Researcher: What surface does this 85-residue minibinder cover on its target, a DUF6922 domain-containing protein from Bacteroidota?

The target sequence is MELSSHLFWDVDRKTVSYDQHKSFIIPRVFMKGTMDDFWAVVTYYGKEVCQEQLVNTRYLDNKTLSFCCVYFNLDQEQFRCFKEKQLTPQHWNY

The starting binder is GPNYRLSIEFESPEAFRALPEATRERLDRDARRAAREVAEEAGSDVVEIRVLMIINKRAALFLVQRREPGRAPEFFKFLSPLVPQ

Modelled complex:
Amino acid sequence: MELSSHLFWDVDRKTVSYDQHKSFIIPRVFMKGTMDDFWAVVTYYGKEVCQEQLVNTRYLDNKTLSFCCVYFNLDQEQFRCFKEKQLTPQHWNY
Amino acid sequence: GPNYRLSIEFESPEAFRALPEATRERLDRDARRAAREVAEEAGSDVVEIRVLMIINKRAALFLVQRREPGRAPEFFKFLSPLVPQ
Repeated sequence: MELSSHLFWDVDRKTVSYDQHKSFIIPRVFMKGTMDDFWAVVTYYGKEVCQEQLVNTRYLDNKTLSFCCVYFNLDQEQFRCFKEKQLTPQHWNY
Repeated sequence: GPNYRLSIEFESPEAFRALPEATRERLDRDARRAAREVAEEAGSDVVEIRVLMIINKRAALFLVQRREPGRAPEFFKFLSPLVPQ
């Protein structure tokens, strides 16, 4: 599996293990990956593993969350990133 | 206007062909509109737009990739409901 180099701006790509770092890789690909990166992770990990990792991710941008809801046929309330936004007062930034 | 190559690909061509004709025509228009919006945001240097359509029971998802000379590709996401709102 080869992923775009722009996904690894903050780490040495040679230290990344596809088997050990799926919780890091999958959300980056869904948020910032190319179409080829998307297919690579879905093929390598399987749709179910991608779903599990994305549901448990602390942060997804709004467009990626909407995409995941439709792609995995889930409601946004099932995502950790959405539930944590509900618990964190965003109006505090006055 | 923008001068770029457009390709529209499908996760499941069978799922697309199973849709009613009016829905297929609307999704094609929506995919082309998404591509145009992405190209117009970048201006005149766009070389290629690729659209991957993923269809489920609720909506079509468009994964839109924009390629410009000498730059890393950029990735955009769009939704189109299967039932017009």

Modeller: It covers a largely helical surface, where the target's M35, F38, W39, F67, V70 and Y71 form a hydrophobic patch bordered by polar side chains and loops. The binder meets it with three strands and nearby loops. Every structure and effect described here is predicted, and none comes from a binding measurement. Each trial makes a mutation in the binder and compares the result with the baseline, the best design so far.

Researcher: Does K77E render the binder less effective at binding the target?

Modeller: Yes, it is predicted to be less effective. On strand 4, the binder's K77 hydrogen bonds to the target's T64 and the backbone of F30 and M31, while lying against T64 and F67. With glutamate, the binder cannot be placed reliably. Backbone carbonyls favor a hydrogen bond donor, so a negatively charged acceptor is probably a poor match. K77 stays.

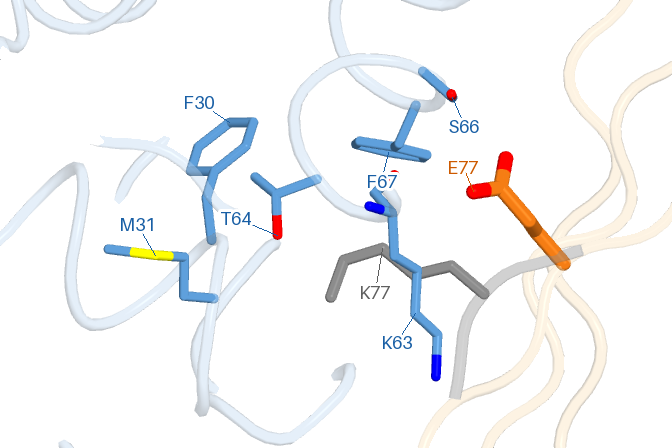
K77E, with the old side chain in gray, the new one in orange, and target residues including F30, M31, T64 and F67 in blue. Here and below, any dashes link polar atoms that lie close in one sampled model; a bond that most other predictions lack is treated as absent in the text.

Researcher: Say what L79N does to the interaction with the target.

Modeller: Nothing notable; the predicted interaction holds. This strand 4 position trades a hydrophobic contact with the target's V70 for a hydrogen bond to its S66. Elsewhere, the salt bridge between binder R50 and target D36 disappears. The gain and losses may offset each other, and the baseline is unchanged.

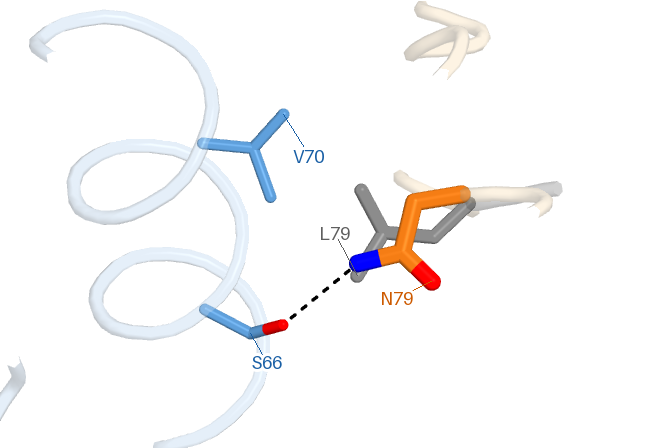
L79N beside the target's S66 and V70.

Researcher: If L79Q were the only difference from the baseline, would binding remain the same?

Modeller: No, it is predicted to increase. Glutamine also exchanges the contact with target V70 for a hydrogen bond to S66, but the binder's R50 keeps its salt bridge. Being one methylene longer than asparagine, it may reach the serine without disturbing the rest of the interface. L79Q joins the baseline.

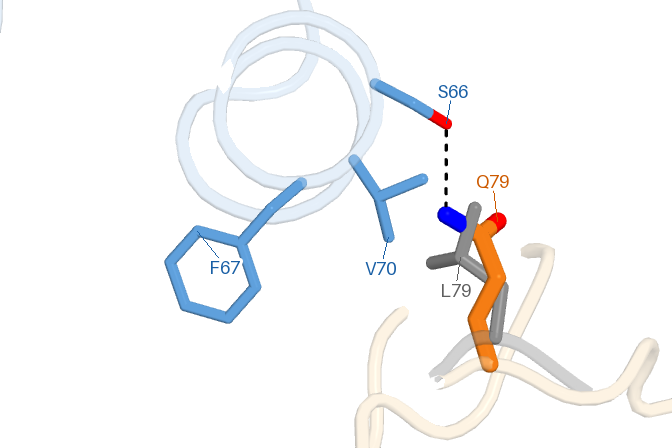
L79Q with the target's S66, F67 and V70.

Researcher: Is L61H likely to be harmful to binding?

Modeller: Yes, the prediction is that it is very harmful. The binder's L61, on strand 3, nestles against the target's F67, V70 and Y71, and histidine leaves no dependable bound arrangement. A rigid, polar ring probably suits this hydrophobic cluster poorly. Leucine is retained.

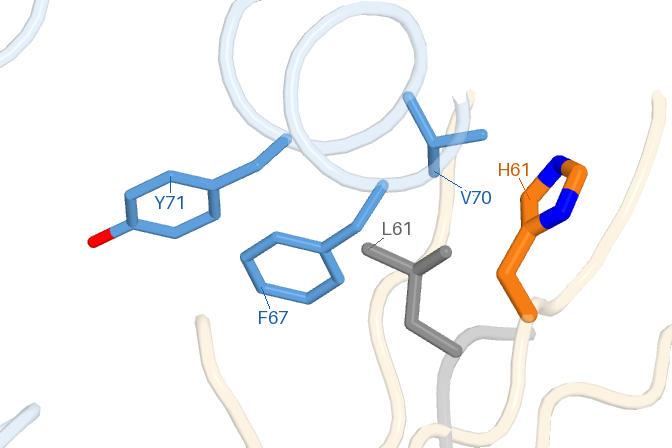
L61H with the target's F67, V70 and Y71.

Researcher: Does K77Q make the binder less effective?

Modeller: Yes, modelled binding is weaker. Glutamine still rests on target F67 but makes none of lysine's hydrogen bonds to F30, M31 and T64. The binder's I54, N56 and R58 also lose contacts, with the target's F38, V70 and L74 respectively. This suggests that lysine helps seat the whole binder in a way that a shorter, neutral amide cannot. The mutation is dropped.

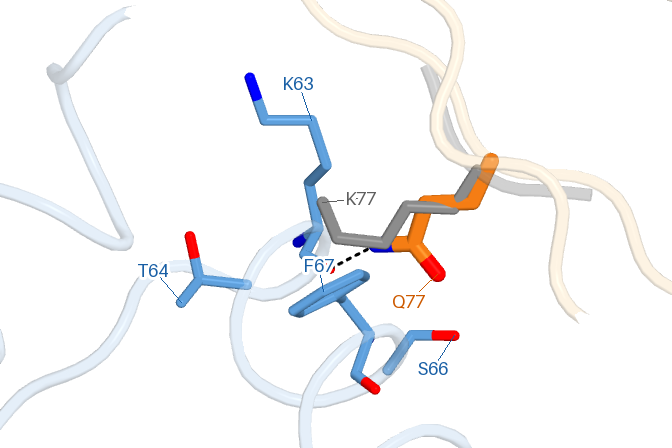
K77Q, with the old binder superimposed on the new pose, near the target's K63, T64, S66 and F67.

Researcher: What does K77V do to the interaction?

Modeller: It loosens the predicted interaction. Valine keeps the contact with target F67, but its side chain cannot replace lysine's hydrogen bonds, and binder Q79 lets go of target S66. The binder's I54 and F75 gain packing against the target's F67 and M35 respectively, which apparently does not compensate. The baseline keeps lysine.

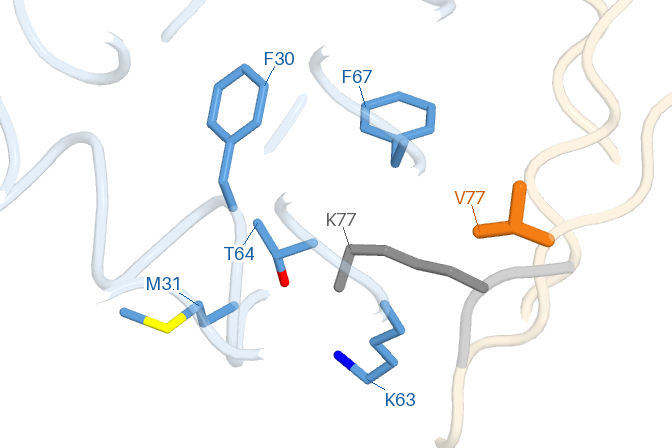
K77V with the target's F30, M31, T64 and F67.

Researcher: With K57D as the only change, would binding remain the same?

Modeller: Yes, it is expected to stay about the same. The binder's K57 sits in a loop and has no persistent partner, while aspartate only grazes target N73. Binder F75 picks up a contact with target M35. Position 57 seems too peripheral for the charge reversal to matter, and the mutation is not carried forward.

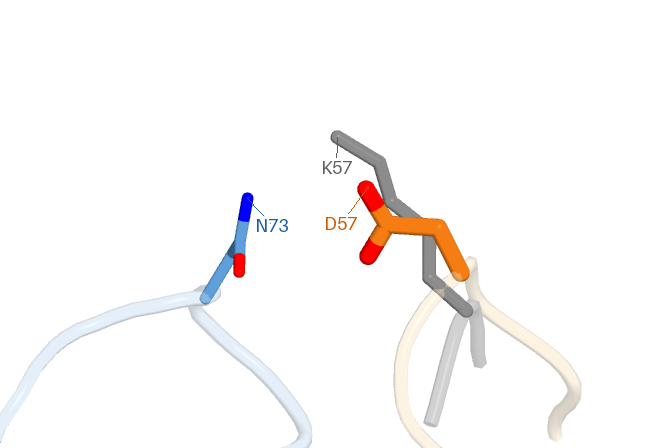
K57D near the target's N73.

Researcher: Is N56T likely to harm binding?

Modeller: No, it is predicted to be highly beneficial. In this binder loop, asparagine touches target V70 and hydrogen bonds to its backbone. Threonine keeps the packing and gives up the hydrogen bond, so the contacts alone do not explain such a large gain. Its compact, beta-branched side chain may fit better or steady the loop. N56T joins L79Q in the baseline.

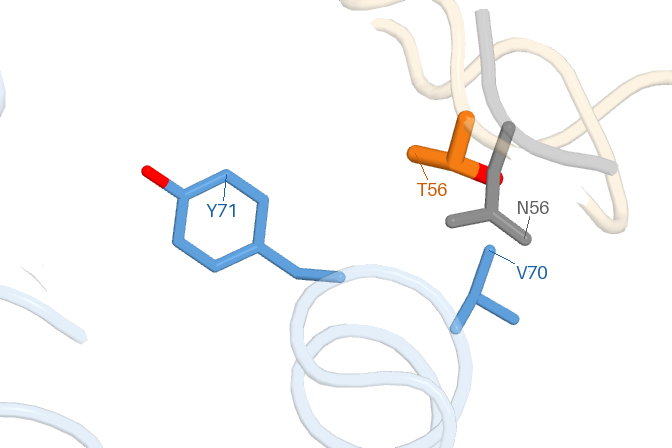
N56T beside the target's V70 and Y71.

Researcher: Does T56Y leave the binder less effective?

Modeller: Yes, far less effective in the prediction. Threonine sits against target V70, whereas the tyrosine variant has no trustworthy position on the target. Its contacts are therefore uncertain, but a large aromatic ring plausibly needs more room than this loop position offers. T56 remains.

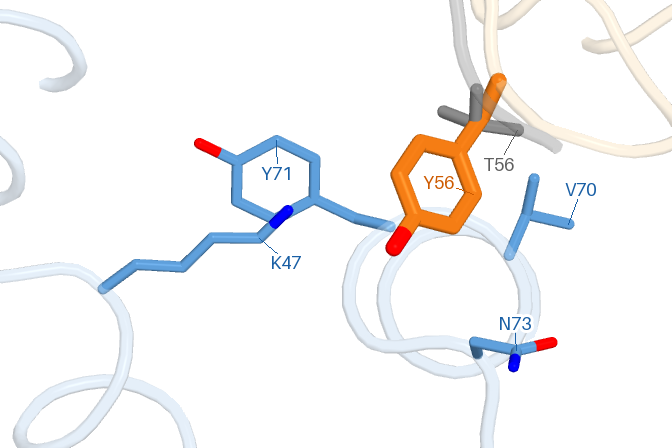
T56Y with the target's K47, V70, Y71 and N73.

Researcher: Tell me what A59K does to the interaction.

Modeller: Very little; the computed interaction holds. Alanine in this binder loop only brushes target V70, and the longer lysine lies against it. Meanwhile, binder F75 loses a contact that it makes with target K32 in the current baseline. The extra reach brings no evident net benefit, so A59 stays.

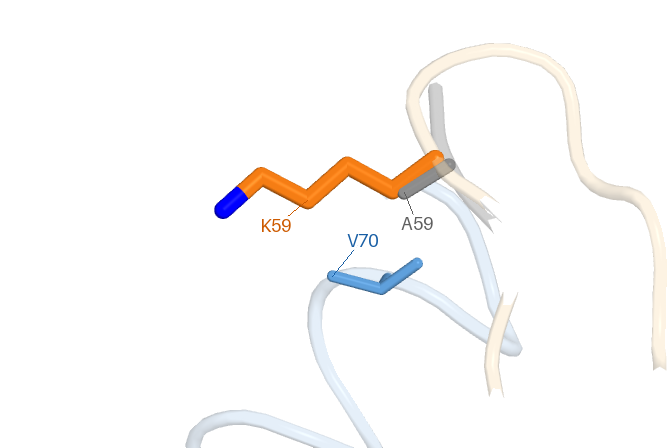
A59K beside the target's V70.

Researcher: If F10W were the only difference, would binding be unchanged?

Modeller: Yes, predicted binding is about the same. The binder's F10, on strand 1, makes only glancing contact with target W39, and tryptophan finds no lasting partner. A larger ring presumably has little to offer so far out from the interface. The baseline stands.

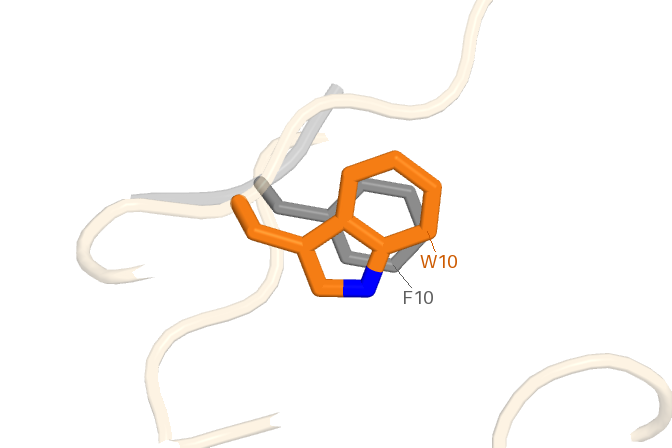
F10W, with no target residue close enough to be drawn.

Researcher: Is L61V likely to be harmful?

Modeller: Yes, it is expected to be severely harmful. Valine still meets the target's F67 and V70 but loses leucine's contact with Y71, and binder F75 parts from target K32. Valine is one carbon shorter and branches closer to the backbone, so it probably leaves the site underfilled. Hydrophobicity alone seems insufficient, and L61 is kept.

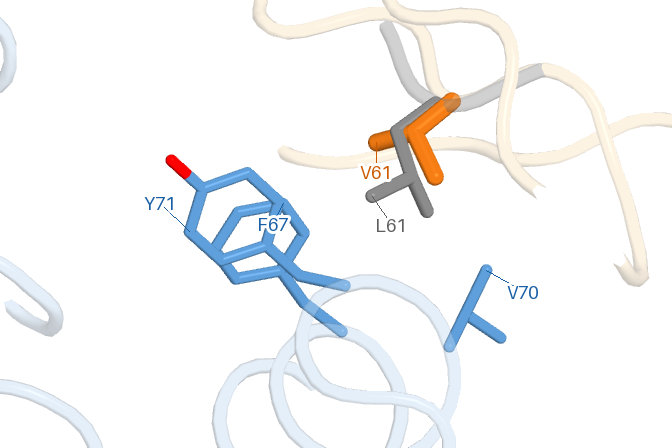
L61V with the target's F67, V70 and Y71.

Researcher: Does K77R render the binder less effective?

Modeller: Yes, predicted binding falls. Arginine preserves the hydrogen bonds that lysine now makes to the target's F30 backbone and T64, along with the F67 contact, but no longer packs against T64. Binder F75 also loses target K32 and G33, and binder Q79 loses its bond to target S66. The broader guanidinium group may displace strand 4, so positive charge seems to be only part of the requirement. Lysine stays.

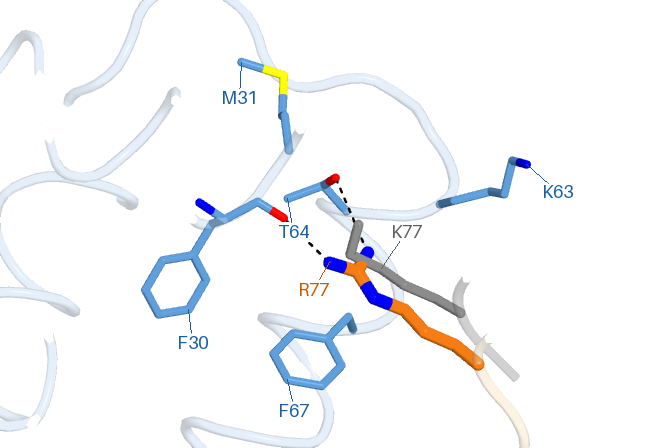
K77R with the target's F30, M31, T64 and F67.

Researcher: Say what F75V does to the interaction.

Modeller: It tightens the modelled interaction. Phenylalanine on strand 4 spreads over the target's H6, K32, G33 and T34, while valine touches only T34. Elsewhere, binder P73 gains packing against target T34, and binder R58 against target L74. Removing the ring may let the binder settle more comfortably, and valine is generally well suited to a strand. F75V enters the baseline.

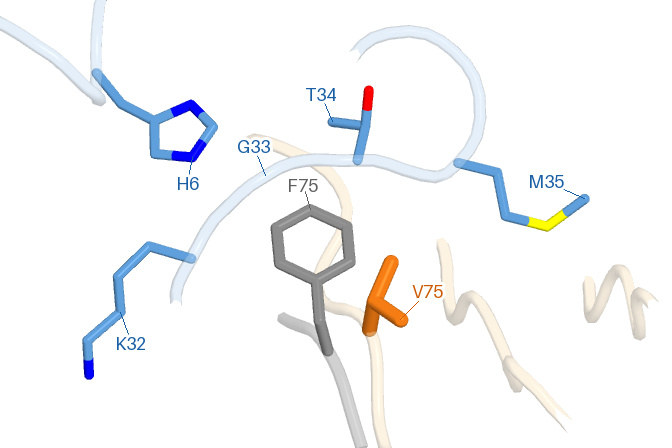
F75V with the target's H6, K32, G33, T34 and M35.

Researcher: If T56V alone separated a design from the baseline, would binding remain the same?

Modeller: Yes, computed binding is much the same. Valine keeps threonine's contact with target V70 and adds Y71, while binder R58 loses its hold on target N73 and its packing against L74. Since valine resembles threonine in shape, a small branched side chain probably matters more here than the hydroxyl. The baseline keeps T56.

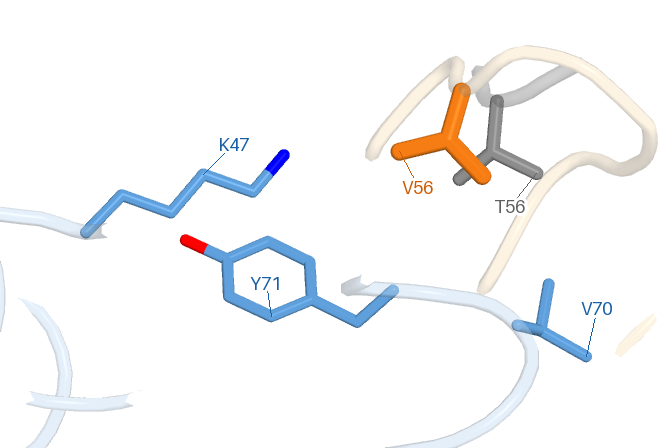
T56V with the target's K47, V70 and Y71.

Researcher: Is R58N likely to hurt binding?

Modeller: No, it is predicted to be roughly neutral. From its binder loop, arginine lies against the target's N73 and L74, hydrogen bonds to N73 and the L74 backbone, and forms a salt bridge with D75. Asparagine scarcely reaches N73, so the contacts do not account for the outcome. Possibly these polar interactions gain little over the ones both partners could make with water. R58 is left in place.

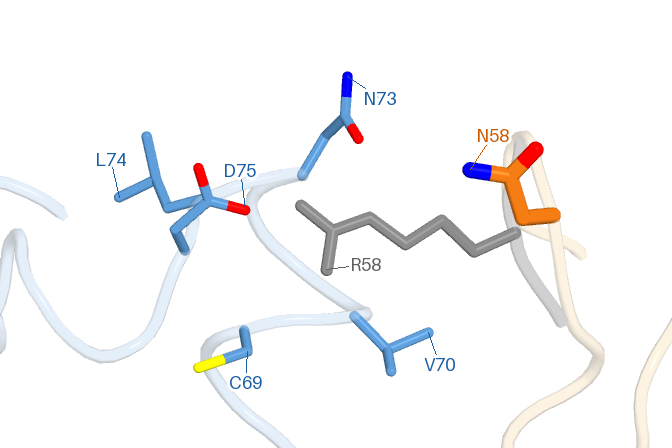
R58N near the target's N73, L74 and D75.

Researcher: Does L61Y make the binder less effective?

Modeller: Yes, it is predicted to be much less effective. Tyrosine keeps contact with the target's F67 and V70 and adds hydrogen bonds to S66 and the F67 backbone, but loses leucine's contact with Y71. The binder's K77 and Q79 also lose their hydrogen bonds to target T64 and S66 respectively. The long ring appears to make its own bonds at the expense of the surrounding fit. L61 stays.

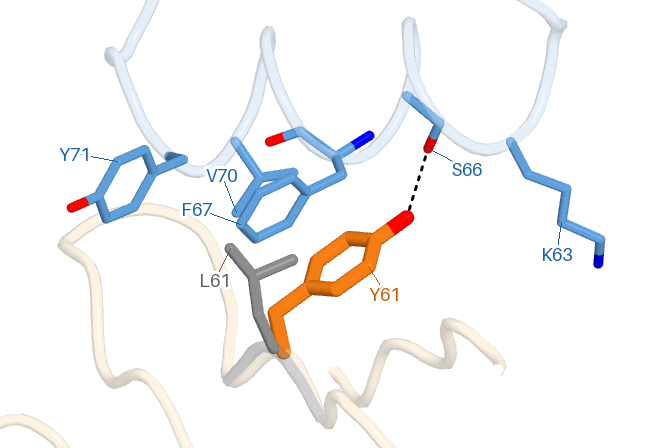
L61Y with the target's S66, F67, V70 and Y71.

Researcher: Which design comes out best overall?

Modeller: The one carrying N56T, F75V and L79Q, which is predicted to bind far better than the starting binder and has a confidently modelled interface.

Its sequence is GPNYRLSIEFESPEAFRALPEATRERLDRDARRAAREVAEEAGSDVVEIRVLMIITKRAALFLVQRREPGRAPEVFKFQSPLVPQ

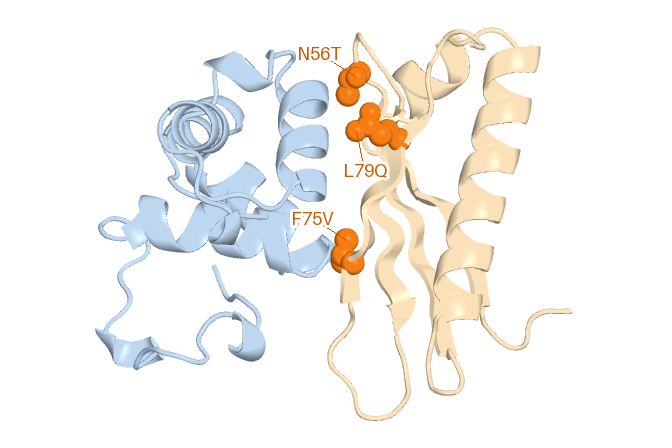
The final complex, with the target in pale blue, the binder in pale orange, and the side chains changed by N56T, F75V and L79Q as orange spheres.

Researcher: What does this target want from a binder?

Modeller: The predictions favor two closely fitted anchors. One is leucine at binder position 61, against the target's F67, V70 and Y71, where histidine, valine and tyrosine all fare far worse. The other is lysine at 77, donating hydrogen bonds to the target's F30 backbone and T64 while its carbon chain lies along T64 and F67. Glutamate, glutamine, valine and even arginine fall short there.

Around these, the predictions favor a small beta-branched residue at binder position 56, either threonine or valine, with valine over phenylalanine at 75 and glutamine at 79 to reach target S66. The binder's L52, I54 and L63 cover the target's M35, F38, W39 and F67, and binder R50 pairs with target D36, though no trial tests those positions. The mutations at binder positions 10, 57, 58 and 59 make little predicted difference.

The modelled results argue against a bulky ring at binder position 56, against replacing either anchor just because another residue looks chemically similar, and against adding hydrogen bonds at the cost of the fit around L61 and K77.